Reading the interface between a minibinder and a bacterial nitroreductase

The target is a bacterial deazaflavin-dependent oxidoreductase of the nitroreductase family, with this sequence: MSDFNTGVIEQFRTNDGQVGAPFEGRPMVLVHHVGAKSGEERVTPLVYLPDGERIVIIASAAGAPRHPAWYHNLKANPTVTVEVADGKGNVETWSGVAEEITGAERDELYARQVEVMPGFAGYEDKTRGVRTIPVFAVTRAA

The starting binder is 76 residues long: HMSREERIEFARMLLRILENILEILEEMLEAVYEEMEENEGGPDAELEKAEEELQSMIEYFGMWYDMVKEELERAQ

Predicted complex (target, then binder):
Amino acid sequence: MSDFNTGVIEQFRTNDGQVGAPFEGRPMVLVHHVGAKSGEERVTPLVYLPDGERIVIIASAAGAPRHPAWYHNLKANPTVTVEVADGKGNVETWSGVAEEITGAERDELYARQVEVMPGFAGYEDKTRGVRTIPVFAVTRAA
Amino acid sequence: HMSREERIEFARMLLRILENILEILEEMLEAVYEEMEENEGGPDAELEKAEEELQSMIEYFGMWYDMVKEELERAQ
Repeated sequence: MSDFNTGVIEQFRTNDGQVGAPFEGRPMVLVHHVGAKSGEERVTPLVYLPDGERIVIIASAAGAPRHPAWYHNLKANPTVTVEVADGKGNVETWSGVAEEITGAERDELYARQVEVMPGFAGYEDKTRGVRTIPVFAVTRAA
Repeated sequence: HMSREERIEFARMLLRILENILEILEEMLEAVYEEMEENEGGPDAELEKAEEELQSMIEYFGMWYDMVKEELERAQ
């Protein structure tokens, strides 16, 4: 029943981490996360913001009023596996730790995402007074 | 070979369609959350799959909406 992402995931894995429209030209990551209640592994393709050695992912859910399921999964189990382009024509896989970024740093990162994807300003507008869109940084595990 | 005016009208039609799709998907997602609450928050792999699927669709069509909206703004 989660067949919708299969095509995006296959594209990502066979096209060096690149996915076609509407994601064309966007940095993409596959995040392996564990269902907080079920314990089942999920793989979710996400747009990310590169930030040095870490990957920033934003739980915008296109401005929906509830946090996406993967937010809750990462809070319950912050150890993740990611698949991401290595910049050399390959996809690399590594273990990471997802940490929620809050406060001024969260706002700075969100503003950087708005600069590259202006629609994120609209998501912030839609959620004002409803929820603060979470921001995670994923760093490699040693 | 569409004129500029025809491209603008087509983009406006696409935005209306995408808004309707997103509204339907969000309503379906709310129905999933209501079912989860009736299940008293117990684990239900099928409901979790439905939740993930609907959220992925909302992200996908939301990205299309943003792309078309930006194209419309540039054409106007």

The site draws on several parts of the target. Near its N-terminus, F4, N5 and V8 join P22 and F23 in a largely nonpolar surface, with M117 and Y123 further along. A polar region includes K37, S38 and R42, a strand carries P45 to V47, and a loop runs through A61, R66 and P68 into a helix at A69. The binder meets all this mainly with its second helix, while its first helix reaches the target's R66. We will take the candidates in turn, comparing each with the current lead, the best design up to that point. All the structures and binding outcomes come from computation, and none has been measured.

Candidate 1. F61L, in the binder's second helix, is predicted to diminish binding. Neither the phenylalanine nor the leucine holds a steady contact with the target, so the contacts do not explain this. One possibility is that the larger ring helps support the binder's own fold. We keep the starting design.

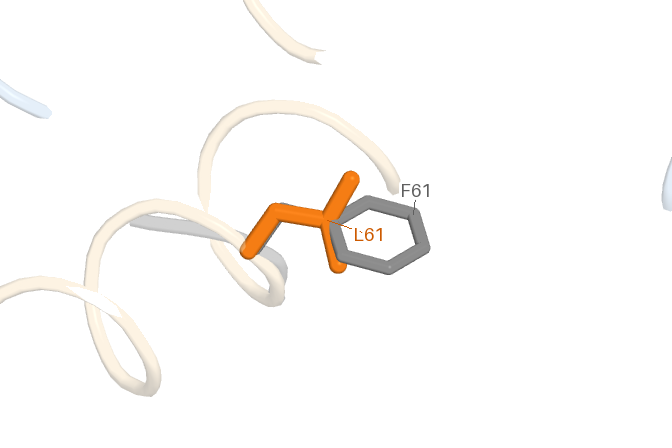
The binder's F61L change, with no target residue near enough to draw; in all close-ups the old side chain is gray, the new one orange and target residues blue. The close-ups each come from a single predicted structure, whose polar contacts are dashed; the description keeps to bonds found in a majority of the models.

Candidate 2. A45K, early in the second helix, leaves predicted binding about the same. The alanine only grazes the target's E40 and R42, whereas the lysine lies against E40 and forms a salt bridge with it. Elsewhere, binder E26 pairs with target K126, and binder S56 meets target F4. Why no gain? Charge pairs exposed to water often return little more than they cost to form, which may be the case here. The change is not kept.

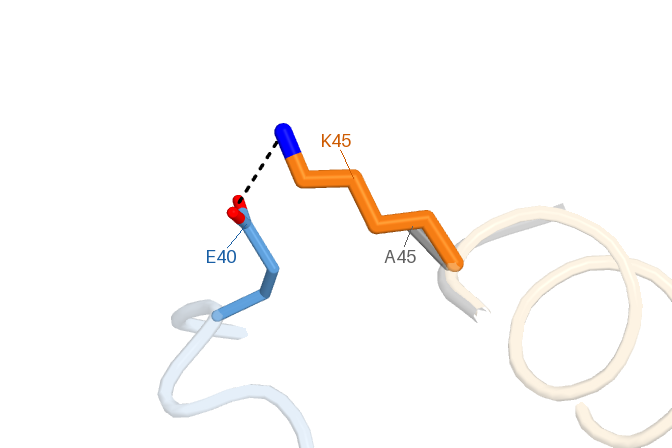
A45K on the binder, shown with the target's E40.

Candidate 3. S56P, in the middle of the second helix, is disfavored by the calculation. Serine hydrogen-bonds to the target's N5, and proline merely rests against it. Binder E53 also loses its hold on target F4, and binder P43 leaves target K37, although the E26 salt bridge to target K126 appears again. Proline has no hydroxyl and no backbone NH, so it probably both removes a useful bond and strains the helix. Serine stays.

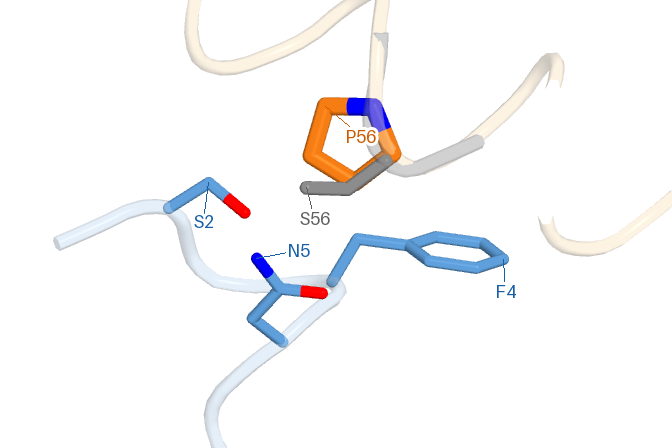
S56P on the binder, with target residues S2, F4 and N5.

Candidate 4. With Y33H, in the first helix, the calculation sees little difference. Either ring lies against the target's R66, and flat rings are common partners for arginine. Binder E52 picks up contacts with target A69 and N73, without a net benefit. We stay with tyrosine.

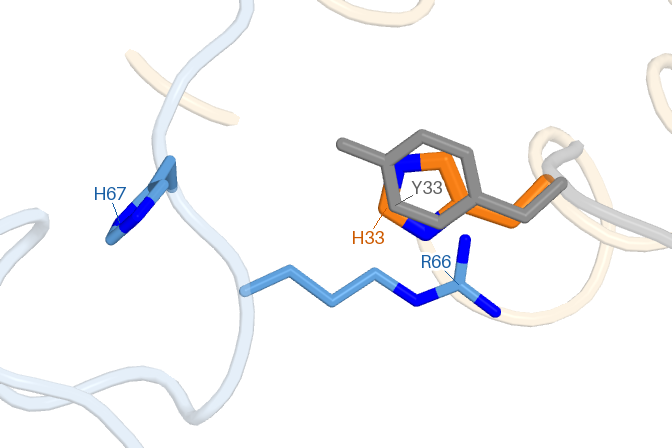
Y33H on the binder, beside the target's R66 and H67.

Candidate 5. Y60L, in the second helix, is predicted to boost binding. Tyrosine touches the target's F4, P22 and F23, and leucine keeps the two phenylalanines while giving up P22. The neighbors adjust: binder M63 trades target P22 for V47, and binder E52 reaches target A69 and N73, while binder E51 and W64 lose target A69 and A21, respectively. A smaller, wholly nonpolar side chain may let the helix settle more comfortably on this greasy patch. The new E52 contacts are unlikely to be the whole reason, since Y33H produces them too. This candidate becomes the current lead.

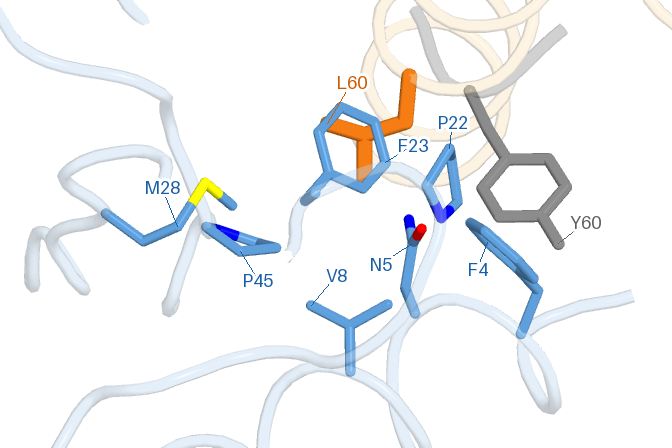
Y60L on the binder, among target residues including F4, V8, P22 and F23.

Candidate 6. M67F, further along the same helix, is expected to bind about as well as the current lead. Methionine sits against the target's P22, F23 and R26, and phenylalanine keeps these and adds M117. There seems to be room for either large hydrophobic side chain, with no reward for the extra reach. Methionine remains.

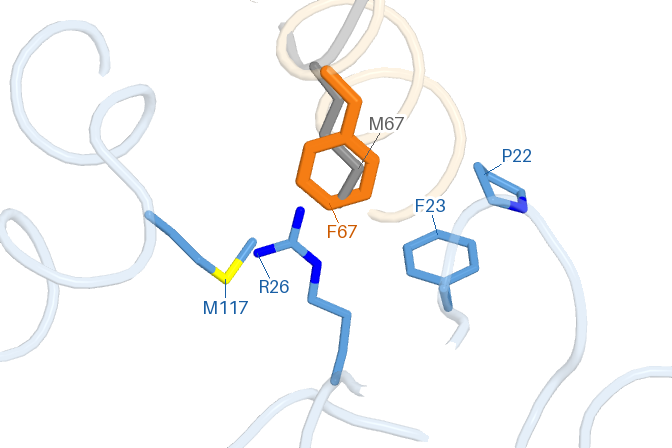
M67F on the binder, with the target's P22, F23, R26 and M117.

Candidate 7. Q55E, in the second helix, is neutral in the calculation. Both side chains lie along the target's P68 and hydrogen-bond to the backbone of its A69. They have nearly the same shape, and each offers an oxygen that can accept a hydrogen bond, which would explain why the added charge matters little. The current lead stands.

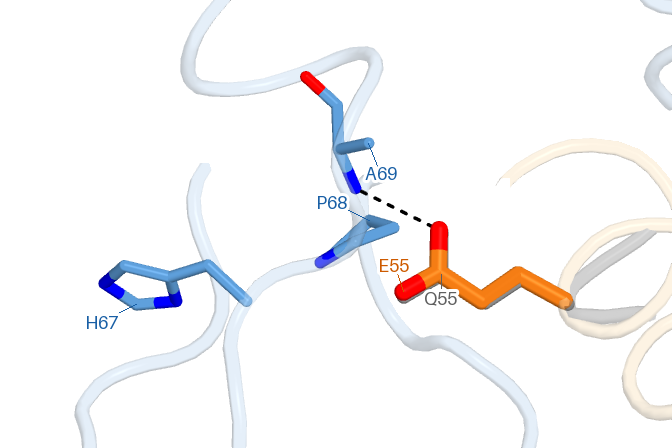
Q55E on the binder, next to the target's H67, P68 and A69.

Candidate 8. E52D, a turn earlier in that helix, makes no clear difference to predicted binding. Glutamate forms a salt bridge with the target's R42, touches A69 and hydrogen-bonds to N73. The shorter aspartate still touches R42, but its hydrogen bond goes to target T44. Binder E51 regains target A69, and binder E37 loses its salt bridge to target R66. Apparently the particular polar bonds at position 52 are replaceable. We retain glutamate.

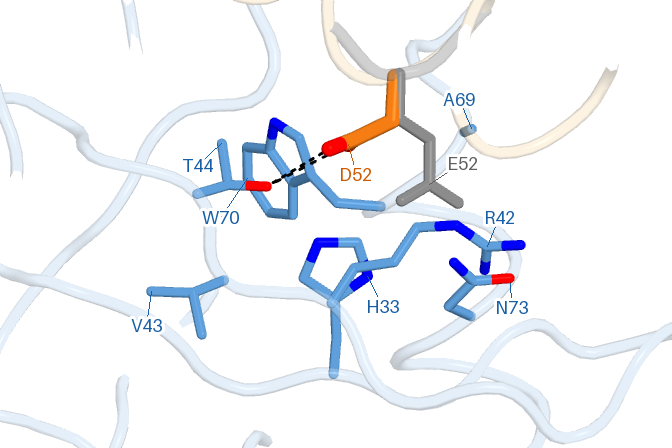
E52D on the binder, with target residues including R42, T44, A69 and N73.

Candidate 9. E51N, at the neighboring position, is expected to be a much weaker binder. Both residues just brush the target's A69, so the contacts give no account of so large a drop. Asparagine is less at home in a helix than glutamate, and it also removes a negative charge, but either explanation is conjecture. The change is dropped.

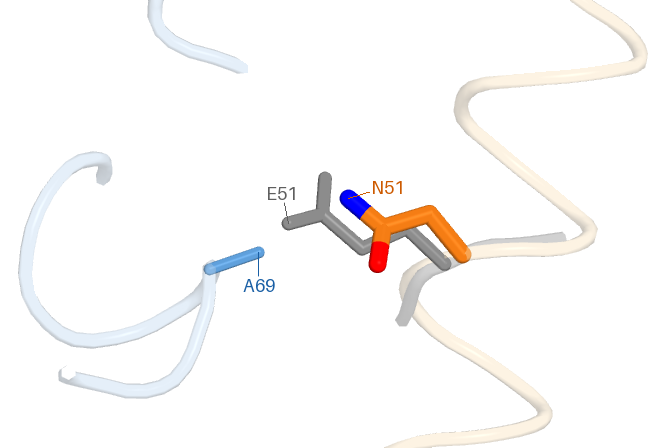
E51N on the binder, near the target's A69.

Candidate 10. The calculation disfavors E48P, near the start of the second helix. Glutamate nestles against the target's S38 and hydrogen-bonds to both its side chain and its backbone. Proline loses all of this and makes only glancing contact with target R42, while binder A45 loses its backbone hydrogen bond to that arginine. The likely cost is the missing polar anchor, perhaps compounded by distortion of the helix. Glutamate is kept.

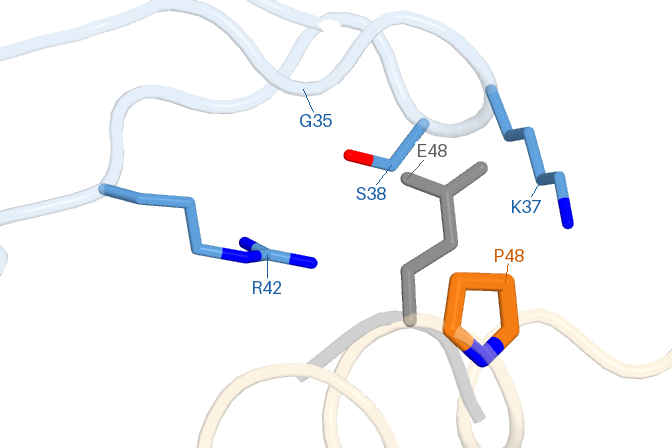
E48P on the binder, with the target's G35, K37, S38 and R42.

Candidate 11. Q55M is predicted to diminish binding sharply. Methionine keeps the contact with the target's P68 and adds A61, and binder E51 again meets target A69, but the hydrogen bond to the A69 backbone is gone. Recall that glutamate preserves that bond at no predicted cost. Together, the variants suggest that position 55 needs a good hydrogen-bond acceptor, and that extra nonpolar contact is a poor substitute. We keep glutamine.

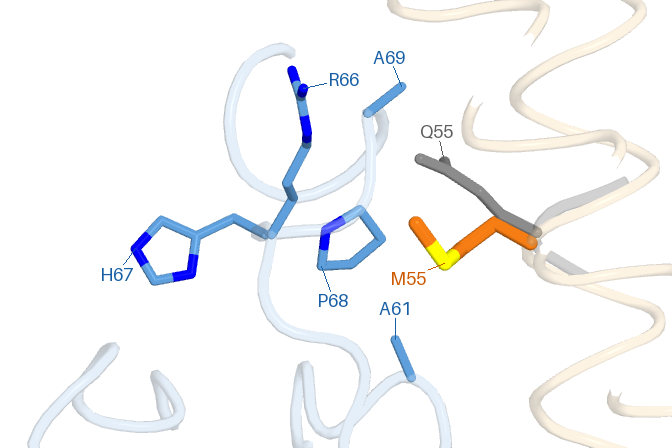
Q55M on the binder, with target residues including A61, P68 and A69.

Candidate 12. S56D is expected to be a weaker binder than the current lead. Aspartate still hydrogen-bonds to the target's N5 and now presses against it as well. Binder E37 loses its salt bridge to target R66, though that also happens harmlessly with E52D. So a bond to N5 is not sufficient. Since both proline and aspartate are disfavored, this may be a tight spot best suited to a small, neutral, polar residue. Serine again stays.

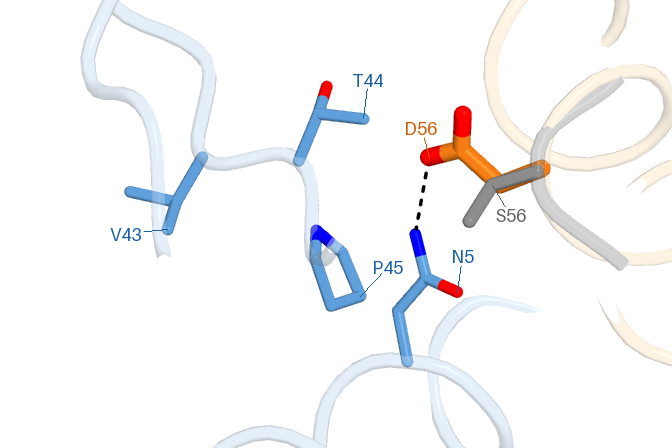
S56D on the binder, with the target's N5, V43, T44 and P45.

Candidate 13. M57I, one residue along, leaves the prediction essentially unchanged. Methionine and isoleucine both lean on the target's M1 and F4. This patch appears to accept a flexible or a branched nonpolar side chain equally well, and the current lead carries on.

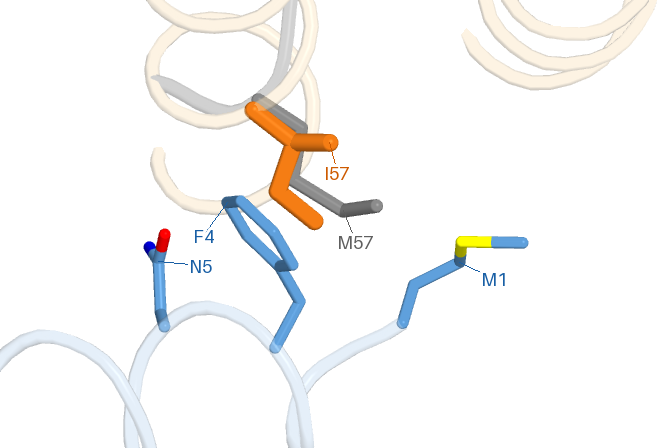
M57I on the binder, beside the target's M1, F4 and N5.

Candidate 14. E59Y, also in the second helix, is expected to be a stronger binder. Glutamate touches the target's A61. Tyrosine instead reaches the target's strand, laying its ring against L46 and hydrogen-bonding to the backbone of V47, and binder L60 gains contact with target V8. Tyrosine plausibly suits this spot because it does two jobs, covering a nonpolar surface and satisfying a polar backbone group. This candidate, carrying E59Y/Y60L, is now the current lead.

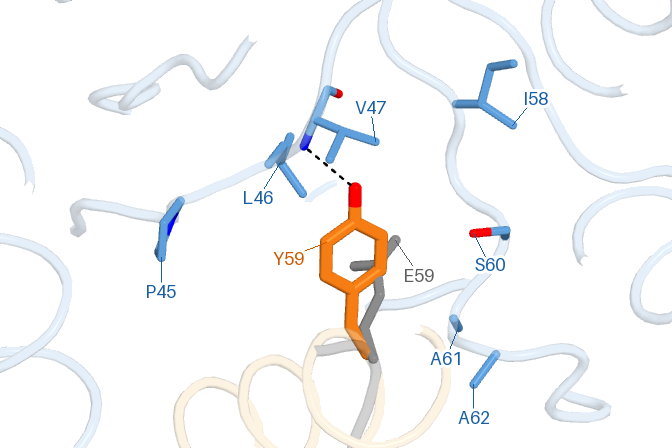
E59Y on the binder, with target residues including L46, V47 and A61.

Candidate 15. R12K, in the first helix, has no appreciable effect on predicted binding. Neither residue stays in contact with the target, and the positive charge is preserved, so there is little reason for a difference. Arginine remains.

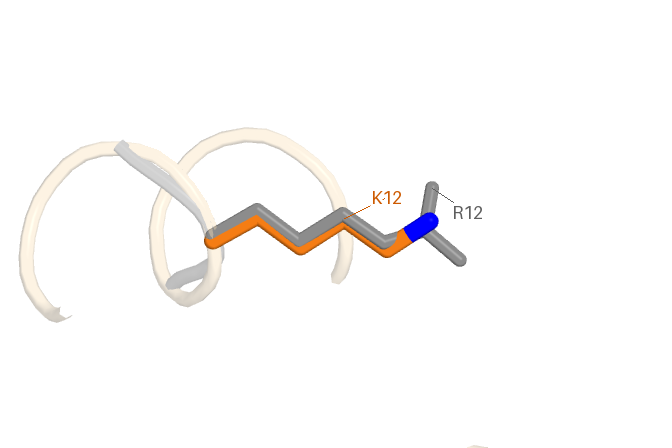
R12K on the binder, with no target residue close enough to be shown.

Candidate 16. M63I, in the second helix, comes out roughly level in the calculation. Methionine reaches the target's F23, V47, M117 and F120, and the shorter isoleucine keeps all but F120. Covering the rest of this hydrophobic cluster seems to be enough. The change is not carried forward.

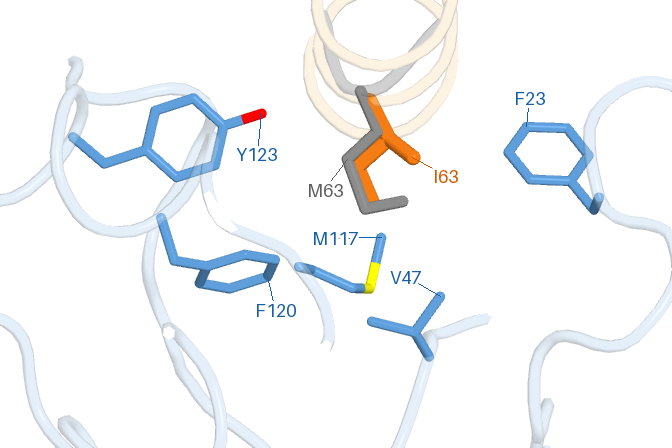
M63I on the binder, among the target's F23, V47, M117, F120 and Y123.

Candidate 17. E52L is neither favored nor disfavored by the calculation. Leucine gives up the salt bridge to the target's R42 and the hydrogen bond to N73, but stays against R42 and A69 and adds H33 and W70. Binder E48 and E51 also gain target G35 and A69, respectively. Nonpolar contact may be compensating for the lost bonds, and, as with aspartate, the position proves tolerant. Glutamate stays.

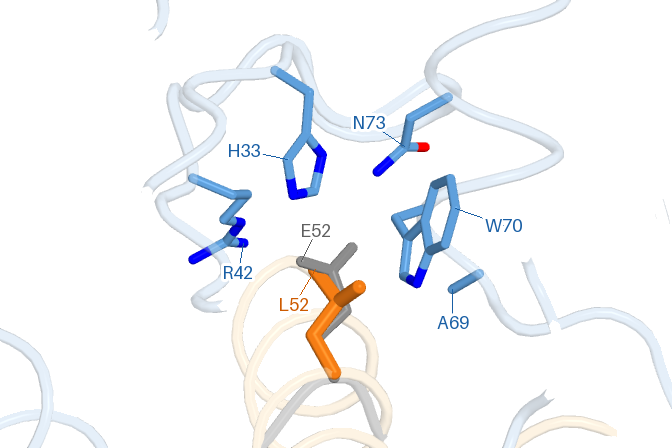
E52L on the binder, with the target's H33, R42, A69, W70 and N73.

The best design overall is candidate 14, which differs from the start by E59Y/Y60L: HMSREERIEFARMLLRILENILEILEEMLEAVYEEMEENEGGPDAELEKAEEELQSMIYLFGMWYDMVKEELERAQ

It is predicted to bind better than the starting design, and its interface is modelled with confidence.

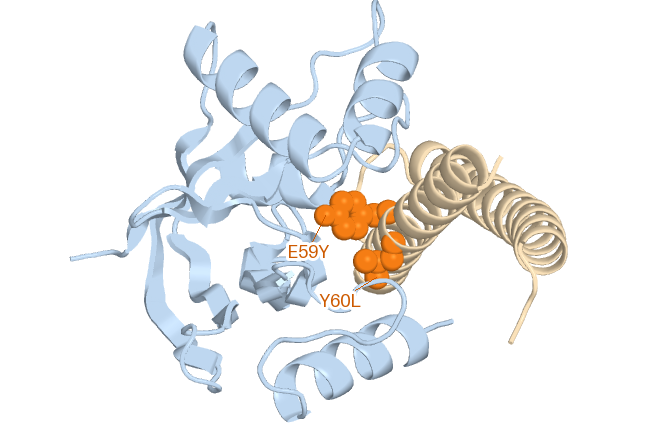
The whole final complex, with the target in pale blue, the binder in pale orange and the changed side chains, Y59 and L60, as orange spheres.

So what does this target want? The predictions favor a binder helix with a hydrophobic stretch held in place by specific hydrogen bonds. They prefer leucine to tyrosine at binder position 60, against the target's F4, V8 and F23, and tyrosine to glutamate at 59, against the target's L46 and V47 backbone. Binder positions 57, 63 and 67 extend the nonpolar surface, and each accepts the hydrophobic alternative tried.

On the polar side, the predictions favor glutamate at binder position 48 for the target's S38, glutamine or glutamate at 55 for the target's A69 backbone, and serine at 56 for the target's N5. Position 52 takes glutamate, aspartate or leucine, position 33 takes either ring tried, and a new salt bridge from 45 brings no predicted gain.

What they disfavor is proline at binder positions 48 and 56, aspartate at 56 and, strongly, methionine at 55. They also favor keeping the binder's F61 and especially its E51: replacing either is predicted to weaken binding even though it has little contact with the target when tested.